Engineer: The target is an RlpA-like double-psi beta-barrel domain-containing protein from Agaricomycetes, possibly just one domain of it: MYALNAFFLFFVSMLVSGYAAPIRGGTGEATYYATGLGACGGVSHNTDFIVAVSLPIFNGFPGAGKNSNKNPICGKKLTAHYQGKDVTVTVVDSCPGCAKNDIDLSPSAFEKLAPLGKGRLSGVKWTLG

The starting design is an antibody Fv: VH: EVKLQESGGGLVQPGGSMKLSCVASGFTFSDFRMSWVRQSPEKGLEWVAEIRSKANNYATHYAESVKGKFIISRDDSKSRLYLQMNSLRAEDTGIYYCVLSKYGRGILDYWGQGTSVTVSS VL: DIQLTQSPAFMAASPGEKVTITCSVSSSISTSSLHWYQQKSETSPKPWIYGTSNLASGVPVRFSGSGSGTSYSLTISSMEAEDAATYYCQQGNSFPYTFGGGTKLEIK

Modelled complex:
Amino acid sequence: MYALNAFFLFFVSMLVSGYAAPIRGGTGEATYYATGLGACGGVSHNTDFIVAVSLPIFNGFPGAGKNSNKNPICGKKLTAHYQGKDVTVTVVDSCPGCAKNDIDLSPSAFEKLAPLGKGRLSGVKWTLG
Amino acid sequence: EVKLQESGGGLVQPGGSMKLSCVASGFTFSDFRMSWVRQSPEKGLEWVAEIRSKANNYATHYAESVKGKFIISRDDSKSRLYLQMNSLRAEDTGIYYCVLSKYGRGILDYWGQGTSVTVSS
Amino acid sequence: DIQLTQSPAFMAASPGEKVTITCSVSSSISTSSLHWYQQKSETSPKPWIYGTSNLASGVPVRFSGSGSGTSYSLTISSMEAEDAATYYCQQGNSFPYTFGGGTKLEIK
């Protein structure tokens, strides 16, 4: 009886947008870039599966502070979906020129969604977690 | 092959209006954001505006110098980009380029040949 | 707004000379967001070097780019007549996108 009530309250709290409403995903454009030293402090290579997210997402992530290398978003997994394909990547960087829901992928990760010659994909859905 | 062709420029009096058009081919126009960039001898190259794809609700961005005066728009069925320019002044004189930004990190990849706008009495 | 200052505004070089054009940026930007364009008379700008050091398709290997933070450069190892043009740097790091004032390069 009490455990079921606690479980019900937990689900109700999760459904109330004002309580813990972090960005869990978005829809935007996907591009790719030549990788290197990222905002999380590590060096990535074009063959790694990594992503840069927008400043609103990066700086707005719960627990983000002044030191970008210690941002809790660093190391989180992001899964992007495009026209029936998906790729899971690690957040290692930020993209100051991106719109809020745009993502900038390593070339290898982008190739899981579309040929590199496409350059830019519209309507890419992604989730954090 | 990406091709961008601007038209609609010409001579206009201060305070006047003009609508530029750009016809695009060689790519799926509706999938991409599009931009206008202008060039003058005095100010050099200036990014003017962008409009995003339908998937991004046709969101628009403007340079501060043209905000409230210019309206960027698109017609995906015709593969056309437009720039409505109102309240024109001498400082708006220049060559206006239709631009496709195909890749990330703000590179301006493909440029049309430009259309000339002269704002003069 | 991020301001880009190119130096020199004008220069001439003899065939075979090394040419260096600089771009100073008012605040630090990502190397992946610094781009160079070549523009010849009566034509539109063309992407030339992107992300500081990557040559656009068809660009001769005598061209190179380098830099980080607030200081970037374009280098021609050995000037050729066809390299005479105006070169612009551009930042795509933050809106609004901004350009340098250009460097007009002539052949002697």
């Amino acid at each position: 009886m009490y455990a079921l009530n606690a479980f019900f309250l937990f689900f109700v709290s999760m459904l109330v947008s004002g309580y813990a409403a972090p960005i869990r995903g978005g829809t935007g454009e996907a591009t790719y870039y030549a990788t290197g030293l990222g905002a999380c402090g590590g060096v990535s290579h074009n063959t790694d599966f990594i992503v840069a997210v927008s400043l609103p997402i990066f700086n707005g992530f719960p627990g983000a502070g002044k030191n970008s290398n210690k941002n809790p978003i660093c190391g989180k997994k992001l899964t992007a979906h495009y026209q029936g394909k998906d790729v899971t990547v690690t957040v290692v960087d930020s993209c100051p020129g991106c719109a809020k829901n745009d993502i900038d992928l390593s070339p290898s990760a982008f190739e899981k969604l579309a040929p590199l010659g496409k350059g830019r994909l519209s309507g890419v859905k992604w989730t954090l977690g | 092959e990406v091709k961008l062709q601007e038209s609609g420029g010409g001579l206009v009096q201060p305070g006047g209006s003009m609508k530029l058009s750009c016809v695009a081919s060689g790519f799926t126009f509706s999938d991409f954001r599009m931009s206008w960039v202008r060039q003058s001898p005095e100010k050099g190259l200036e990014w003017v505006a962008e409009i995003r794809s339908k998937a991004n609700n046709y969101a628009t961005h403007y340079a501060e110098s043209v905000k409230g005066k210019f309206i960027i728009s698109r017609d995906d069925s015709k593969s056309r980009l437009y720039l409505q320019m109102n309240s024109l002044r001498a400082e708006d004189t220049g060559i206006y380029y239709c631009v496709l930004s195909k890749y990330g990190r703000g590179i301006l990849d493909y440029w049309g040949q430009g259309t000339s706008v002269t704002v003069s009495s | 707004d991020i301001q880009l200052t190119q130096s020199p505004a004008f220069m001439a070089a003899s065939p075979g000379e090394k040419v260096t054009i600089t771009c100073s940026v008012s605040s630090s930007i990502s190397t992946s967001s610094l781009h160079w364009y070549q523009q010849k008379s009566e034509t539109s700008p063309k992407p030339w070097i992107y992300g500081t050091s990557n040559l656009a398709s068809g660009v001769p290997v005598r061209f190179s780019g380098s830099g980080s933070g607030t200081s970037y450069s374009l280098t021609i190892s050995s000037m050729e007549a066809e390299d005479a043009a105006t070169y612009y740097c551009q930042q795509g790091n933050s809106f609004p996108y901004t350009f340098g004032g250009g460097t007009k390069l002539e052949i002697k």

How does it sit?

Analyst: All structures and outcomes here are computed predictions, not experimental measurements. Numbering is sequential along each chain.

VH Arg33, Arg52 and Arg105 form salt bridges with the target's acidic residues: Glu29, Asp93, Asp102 and Asp104. CDR-H1 and CDR-H3 meet the target stretch from Gly117 to Ser122, while VL Asn93 makes a backbone hydrogen bond with target Gly97. Each mutation is made on the best design so far, the template, and compared with it.

Engineer: What does VH F32Y do in CDR-H1?

Analyst: It is expected to enhance affinity. Both rings rest against target Arg120, but tyrosine also hydrogen bonds to the backbone of target Lys118. The added hydroxyl probably supplies a polar anchor at no cost in packing. This variant becomes the template.

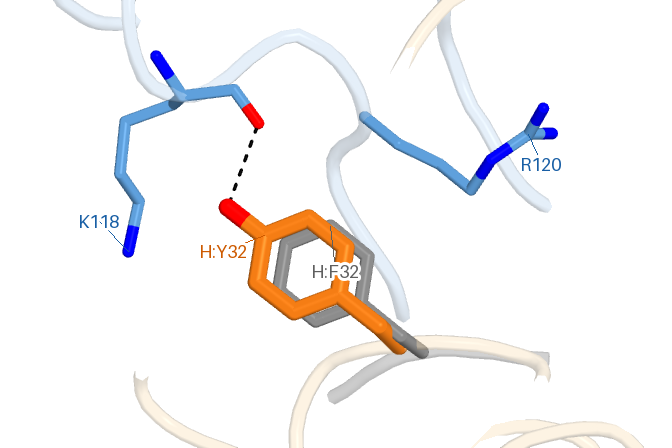
VH F32Y beside target Lys118 and Arg120, with the old side chain gray, the new one orange and target residues blue. Throughout, dashed lines are the polar contacts of just the one model drawn; the text goes by what most predictions agree on, which may be fewer bonds.

Engineer: And VH S53D in CDR-H2?

Analyst: It ranks about level, so the template stays. In the template, serine only grazes target Ser122. Aspartate hydrogen bonds to it, but sits near the like charge of target Glu29. VH Arg52 gains a salt bridge to Glu29, while other contacts with target Ser122 and Arg120 disappear. The gains and losses may cancel.

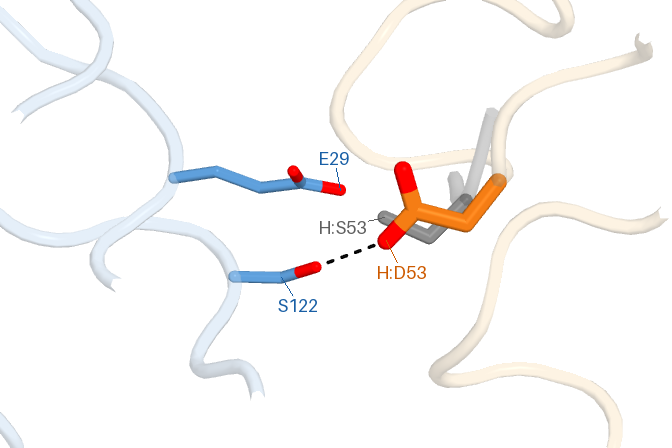
VH S53D with target Glu29 and Ser122.

Engineer: How about VH S101R in CDR-H3?

Analyst: Predicted binding hardly changes, and serine stays. The backbone hydrogen bond to target Arg120 survives. Bringing two positive charges together may carry a cost, perhaps offset by added salt bridges from VH Arg52 and Arg105 to target Glu29 and Asp93.

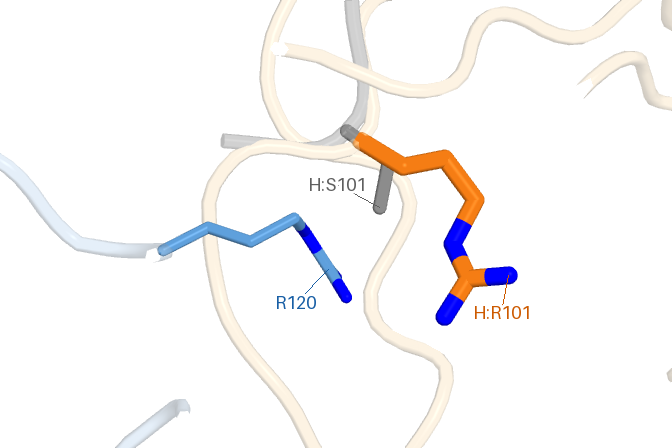
VH S101R with target Arg120.

Engineer: What comes of VH A55N in CDR-H2?

Analyst: The calculation has no clear preference, so alanine remains. Alanine lies against target Ser122; asparagine adds a hydrogen bond there and reaches target Gly123. However, VH Asp31 loses its backbone bond to Ser122, which may erase the benefit.

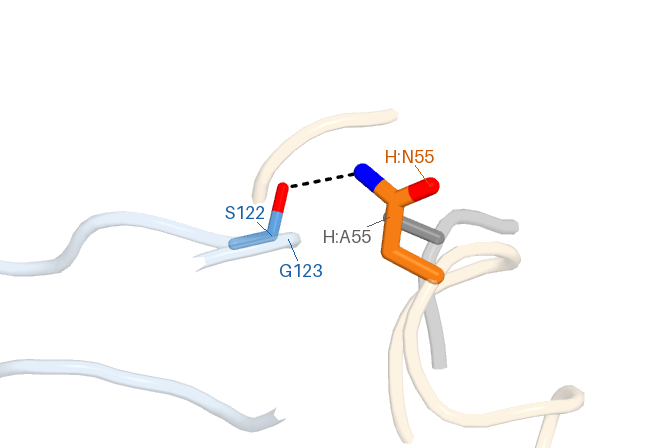
VH A55N with target Ser122 and Gly123.

Engineer: And its neighbor, VH N56R?

Analyst: That variant is predicted to bind far worse and is dropped. Asparagine lightly brushes target Gly28, Glu29, Ser122 and Gly123. With arginine, the antibody cannot be placed reliably. The long side chain may not fit against these strands, though no dependable contacts confirm that.

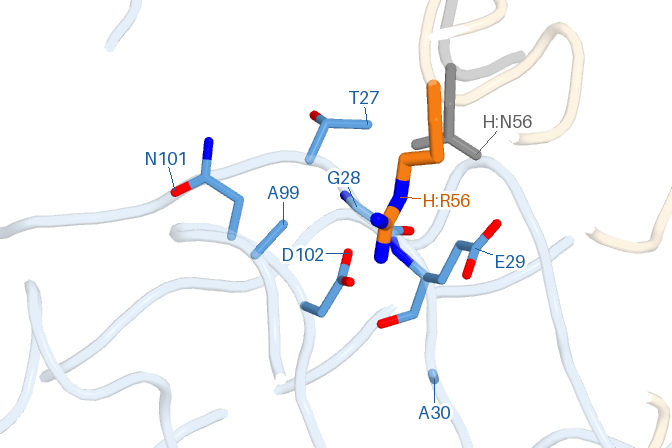
VH N56R laid onto the template's pose, with nearby target residues including Gly28, Glu29 and Asp102.

Engineer: What about VH Y32W?

Analyst: It is strongly disfavored by the calculation, and tyrosine stays. Tryptophan lacks the hydroxyl that suits the backbone of target Lys118, and brings a larger ring toward Arg120. Either could matter, but the modelled complex is too uncertain to say.

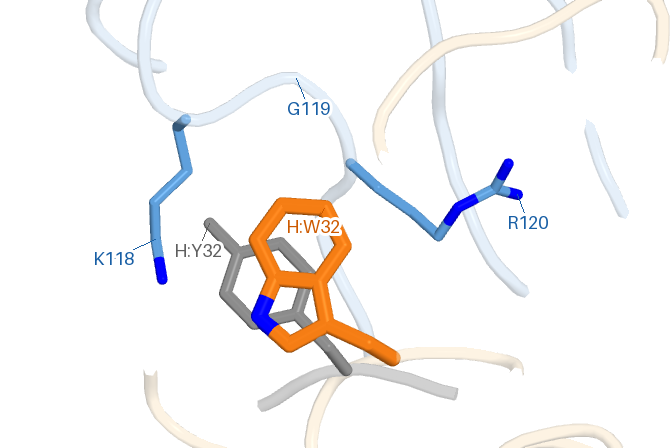
VH Y32W with target Lys118, Gly119 and Arg120.

Engineer: How does VH R105S fare in CDR-H3?

Analyst: It ranks far lower and is set aside. Arginine lies against target Tyr33 and pairs with Asp104. Serine holds no consistent contact, and the antibody shifts on the target, suggesting that this position needs a longer reach.

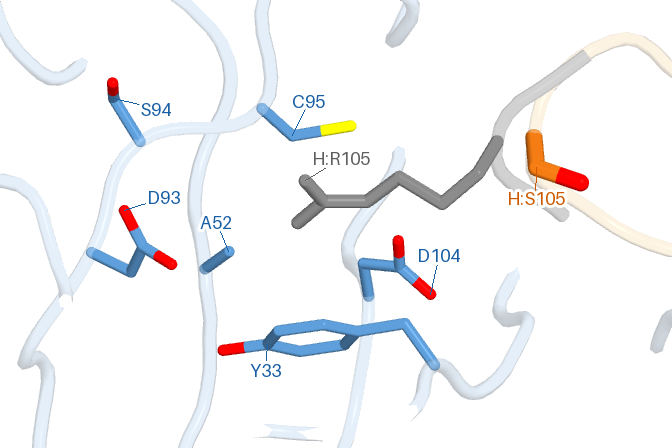
VH R105S with target residues including Tyr33, Asp93 and Asp104.

Engineer: And VH S101V?

Analyst: Expected affinity is about the same, leaving the template as it is. Valine keeps the bond to target Arg120, as one might expect of a main-chain contact. VH Arg52 and Asn56 gain contacts with target Glu29, without evident benefit.

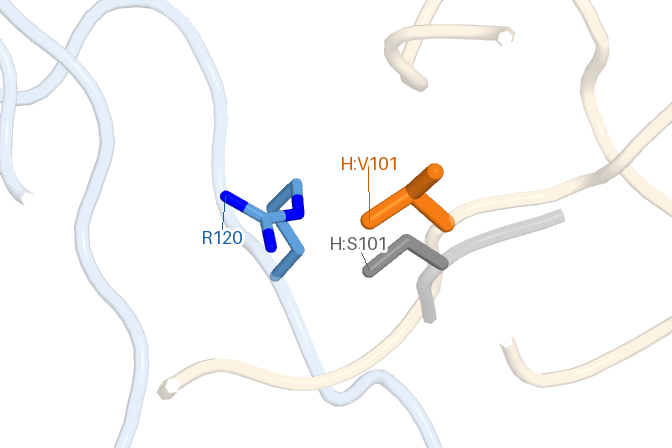
VH S101V with target Arg120.

Engineer: What does VL Y97T do in CDR-L3?

Analyst: It is predicted to bind better and joins VH F32Y in the template. Neither residue makes a stable contact with the target. Elsewhere, VH Arg52 gains packing and a salt bridge with target Glu29, and VH Asn56 bonds to the backbone of target Gly28. Removing the bulky ring may help CDR-H2 settle indirectly. The salt bridge alone is an incomplete explanation, since it also appears in variants that rank level.

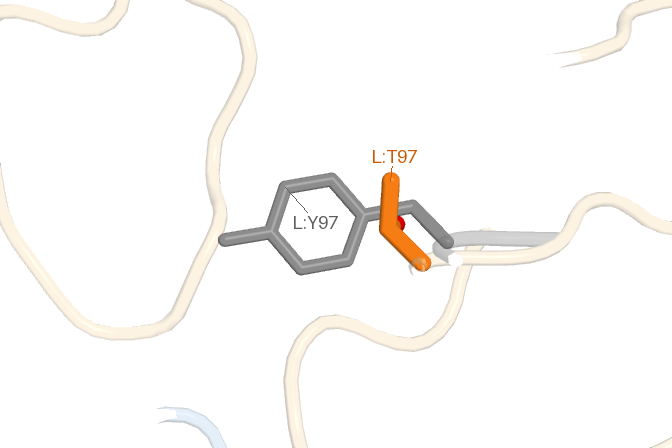
VL Y97T, with no target residue close enough to draw.

Engineer: What happens with VH Y32W on this template?

Analyst: It is expected to be a weaker binder and is not kept. Tryptophan still leans on target Arg120, but the hydrogen bond to the Lys118 backbone is gone. A larger aromatic surface apparently cannot replace that bond.

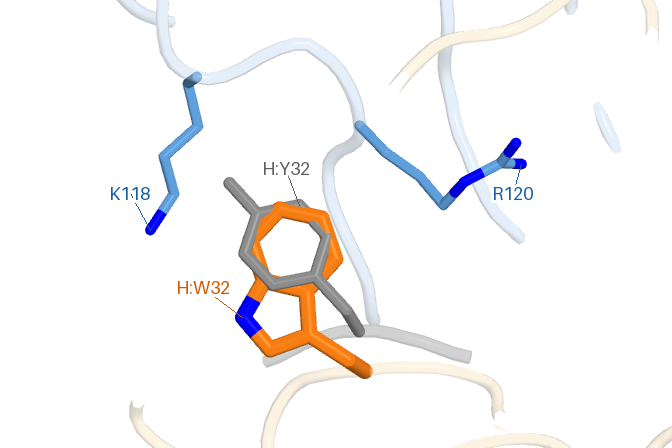
VH Y32W with target Lys118 and Arg120.

Engineer: And VH S101E?

Analyst: It ranks alongside the template, which keeps serine. Glutamate retains the backbone bond to target Arg120 and trades serine's side-chain hydrogen bond for packing and a salt bridge. With arginine, valine and glutamate all level, the backbone seems to matter more here than charge.

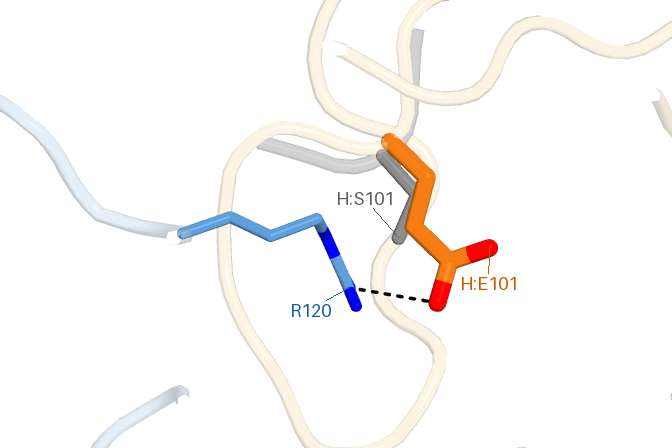
VH S101E with target Arg120.

Engineer: How about VH D31E in CDR-H1?

Analyst: No real change in affinity is predicted, so aspartate stays. Both acids pair with target Lys118 and make a backbone bond with Ser122. The flexible lysine probably accommodates either length.

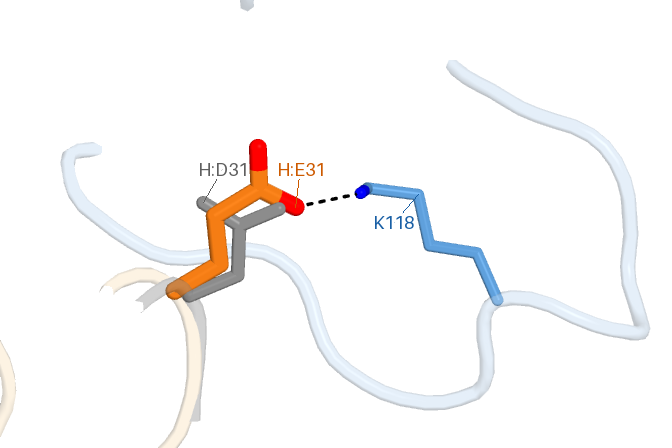
VH D31E with target Lys118.

Engineer: What about the reversal, VH Y32F?

Analyst: It is expected to reduce affinity, so tyrosine is retained. Packing against target Arg120 persists, but the bond to the Lys118 backbone goes. VH Arg52 also loses its bridge to target Glu29, and VH Asn56 its bonds to target Gly28 and Gly123, although VH Arg105 gains a bridge to target Asp93. The hydroxyl appears useful with either VL sequence.

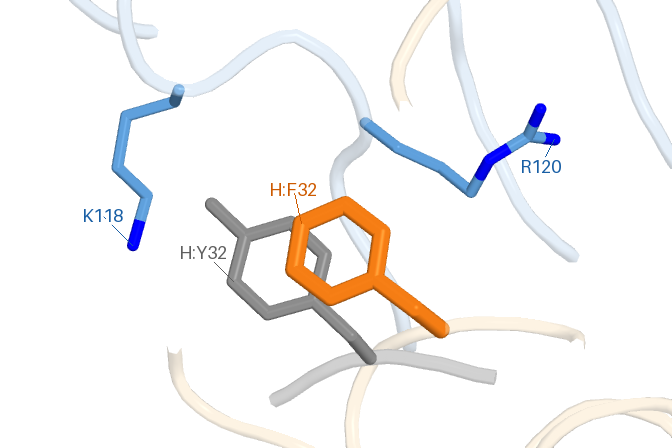
VH Y32F with target Lys118 and Arg120.

Engineer: And VL N93Y in CDR-L3?

Analyst: The calculation rates the two about equally, and asparagine remains. Each rests on target Pro96 and bonds backbone to backbone with Gly97, so the ring seems to add little.

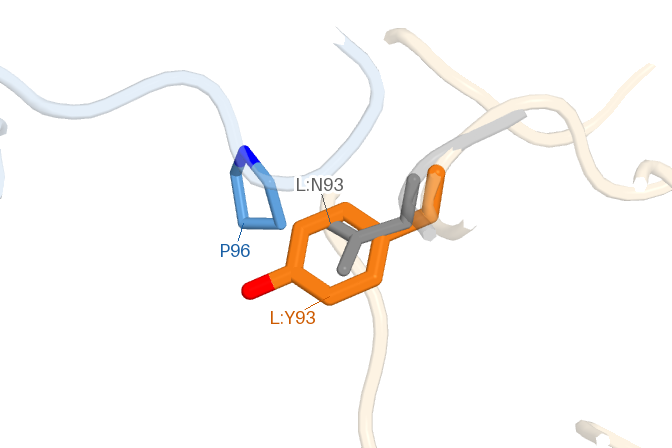
VL N93Y with target Pro96.

Engineer: What does VH R52H do in CDR-H2?

Analyst: It is expected to reduce affinity sharply and is discarded. Arginine forms salt bridges with target Glu29 and Asp102, whereas histidine scarcely reaches Glu29. VH Asn56 also loses its bonds to the target backbone. Histidine, shorter and mostly neutral, is probably a poor match for this acidic patch.

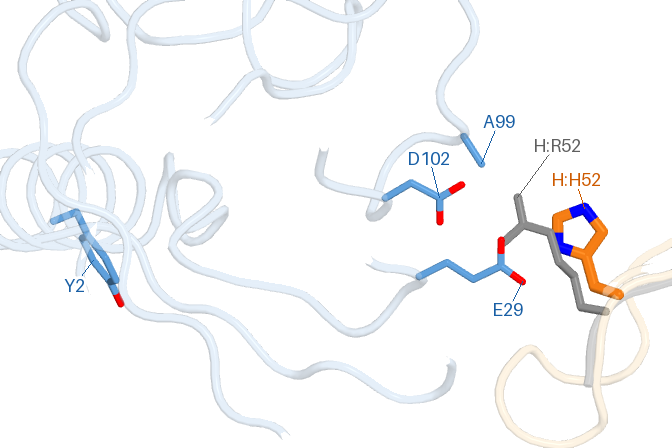
VH R52H with target Tyr2, Glu29, Ala99 and Asp102.

Engineer: How does VH R105Q compare?

Analyst: It is predicted to bind about as well, and the template keeps arginine. Glutamine still lies against target Tyr33 and replaces the salt bridge to Asp104 with a hydrogen bond. Set beside the serine variant, this suggests that reach and a polar tip matter more than positive charge.

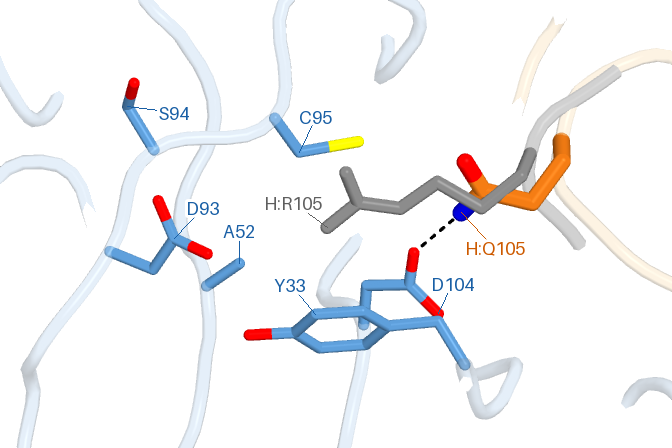
VH R105Q with target residues including Tyr33, Asp93 and Asp104.

Engineer: And VH K102Y in CDR-H3?

Analyst: It ranks much lower, so lysine stays. Tyrosine keeps a hydrogen bond to the backbone of target Gly117, adds one to that of Lys118, and packs along Gly117 to Gly119. Yet the main-chain bond with target Arg120 is lost. The ring may push the loops out of alignment, but VH S53D loses that same bond and ranks level, so the contacts do not fully explain the drop.

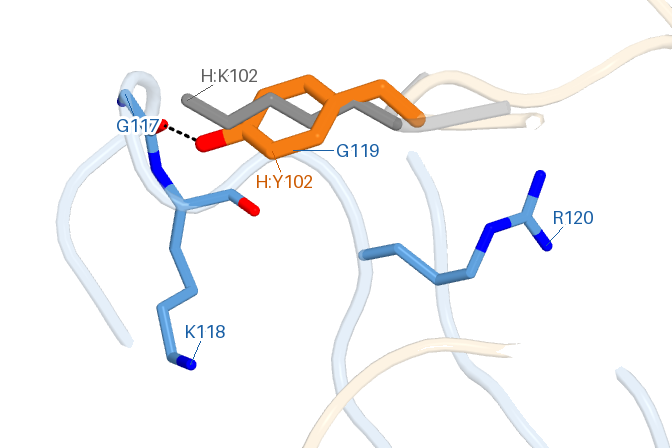
VH K102Y with target Gly117, Lys118, Gly119 and Arg120.

Engineer: Which design is best overall?

Analyst: The one carrying VH F32Y and VL Y97T, which is predicted to bind far better than the start and has a confidently modelled interface: VH: EVKLQESGGGLVQPGGSMKLSCVASGFTFSDYRMSWVRQSPEKGLEWVAEIRSKANNYATHYAESVKGKFIISRDDSKSRLYLQMNSLRAEDTGIYYCVLSKYGRGILDYWGQGTSVTVSS VL: DIQLTQSPAFMAASPGEKVTITCSVSSSISTSSLHWYQQKSETSPKPWIYGTSNLASGVPVRFSGSGSGTSYSLTISSMEAEDAATYYCQQGNSFPTTFGGGTKLEIK

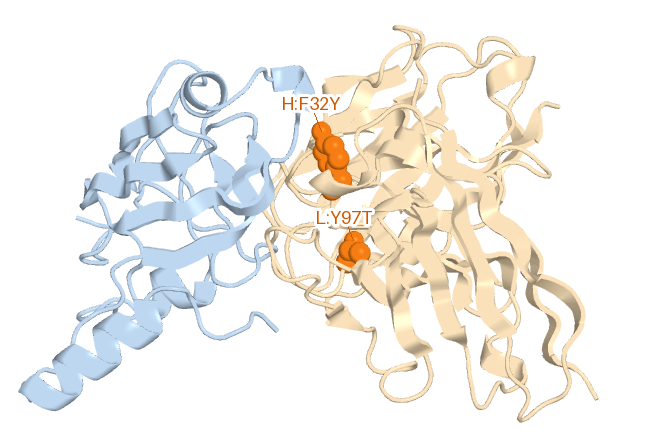
The whole final complex, with the target pale blue, the binder pale orange and side chains that differ from the start as orange spheres.

Engineer: So what does this target want from a binder?

Analyst: The predictions favor tyrosine at VH 32, with its ring on target Arg120 and its hydroxyl at the Lys118 backbone. They favor arginine at VH 52 for target Glu29 and Asp102, and a long polar side chain, arginine or glutamine, at VH 105 for target Tyr33 and Asp104. Threonine is preferred to tyrosine at VL 97, apparently indirectly. VH Arg33 and Tyr103 also line the interface, though no variant tests them.

VH 31, 53, 55 and 101 and VL 93 tolerate the mutations tried, without a predicted gain. The calculations disfavor phenylalanine or tryptophan at VH 32, histidine at VH 52, serine at VH 105, and the bulkier arginine at VH 56 or tyrosine at VH 102, where the binder runs close to the target's backbone.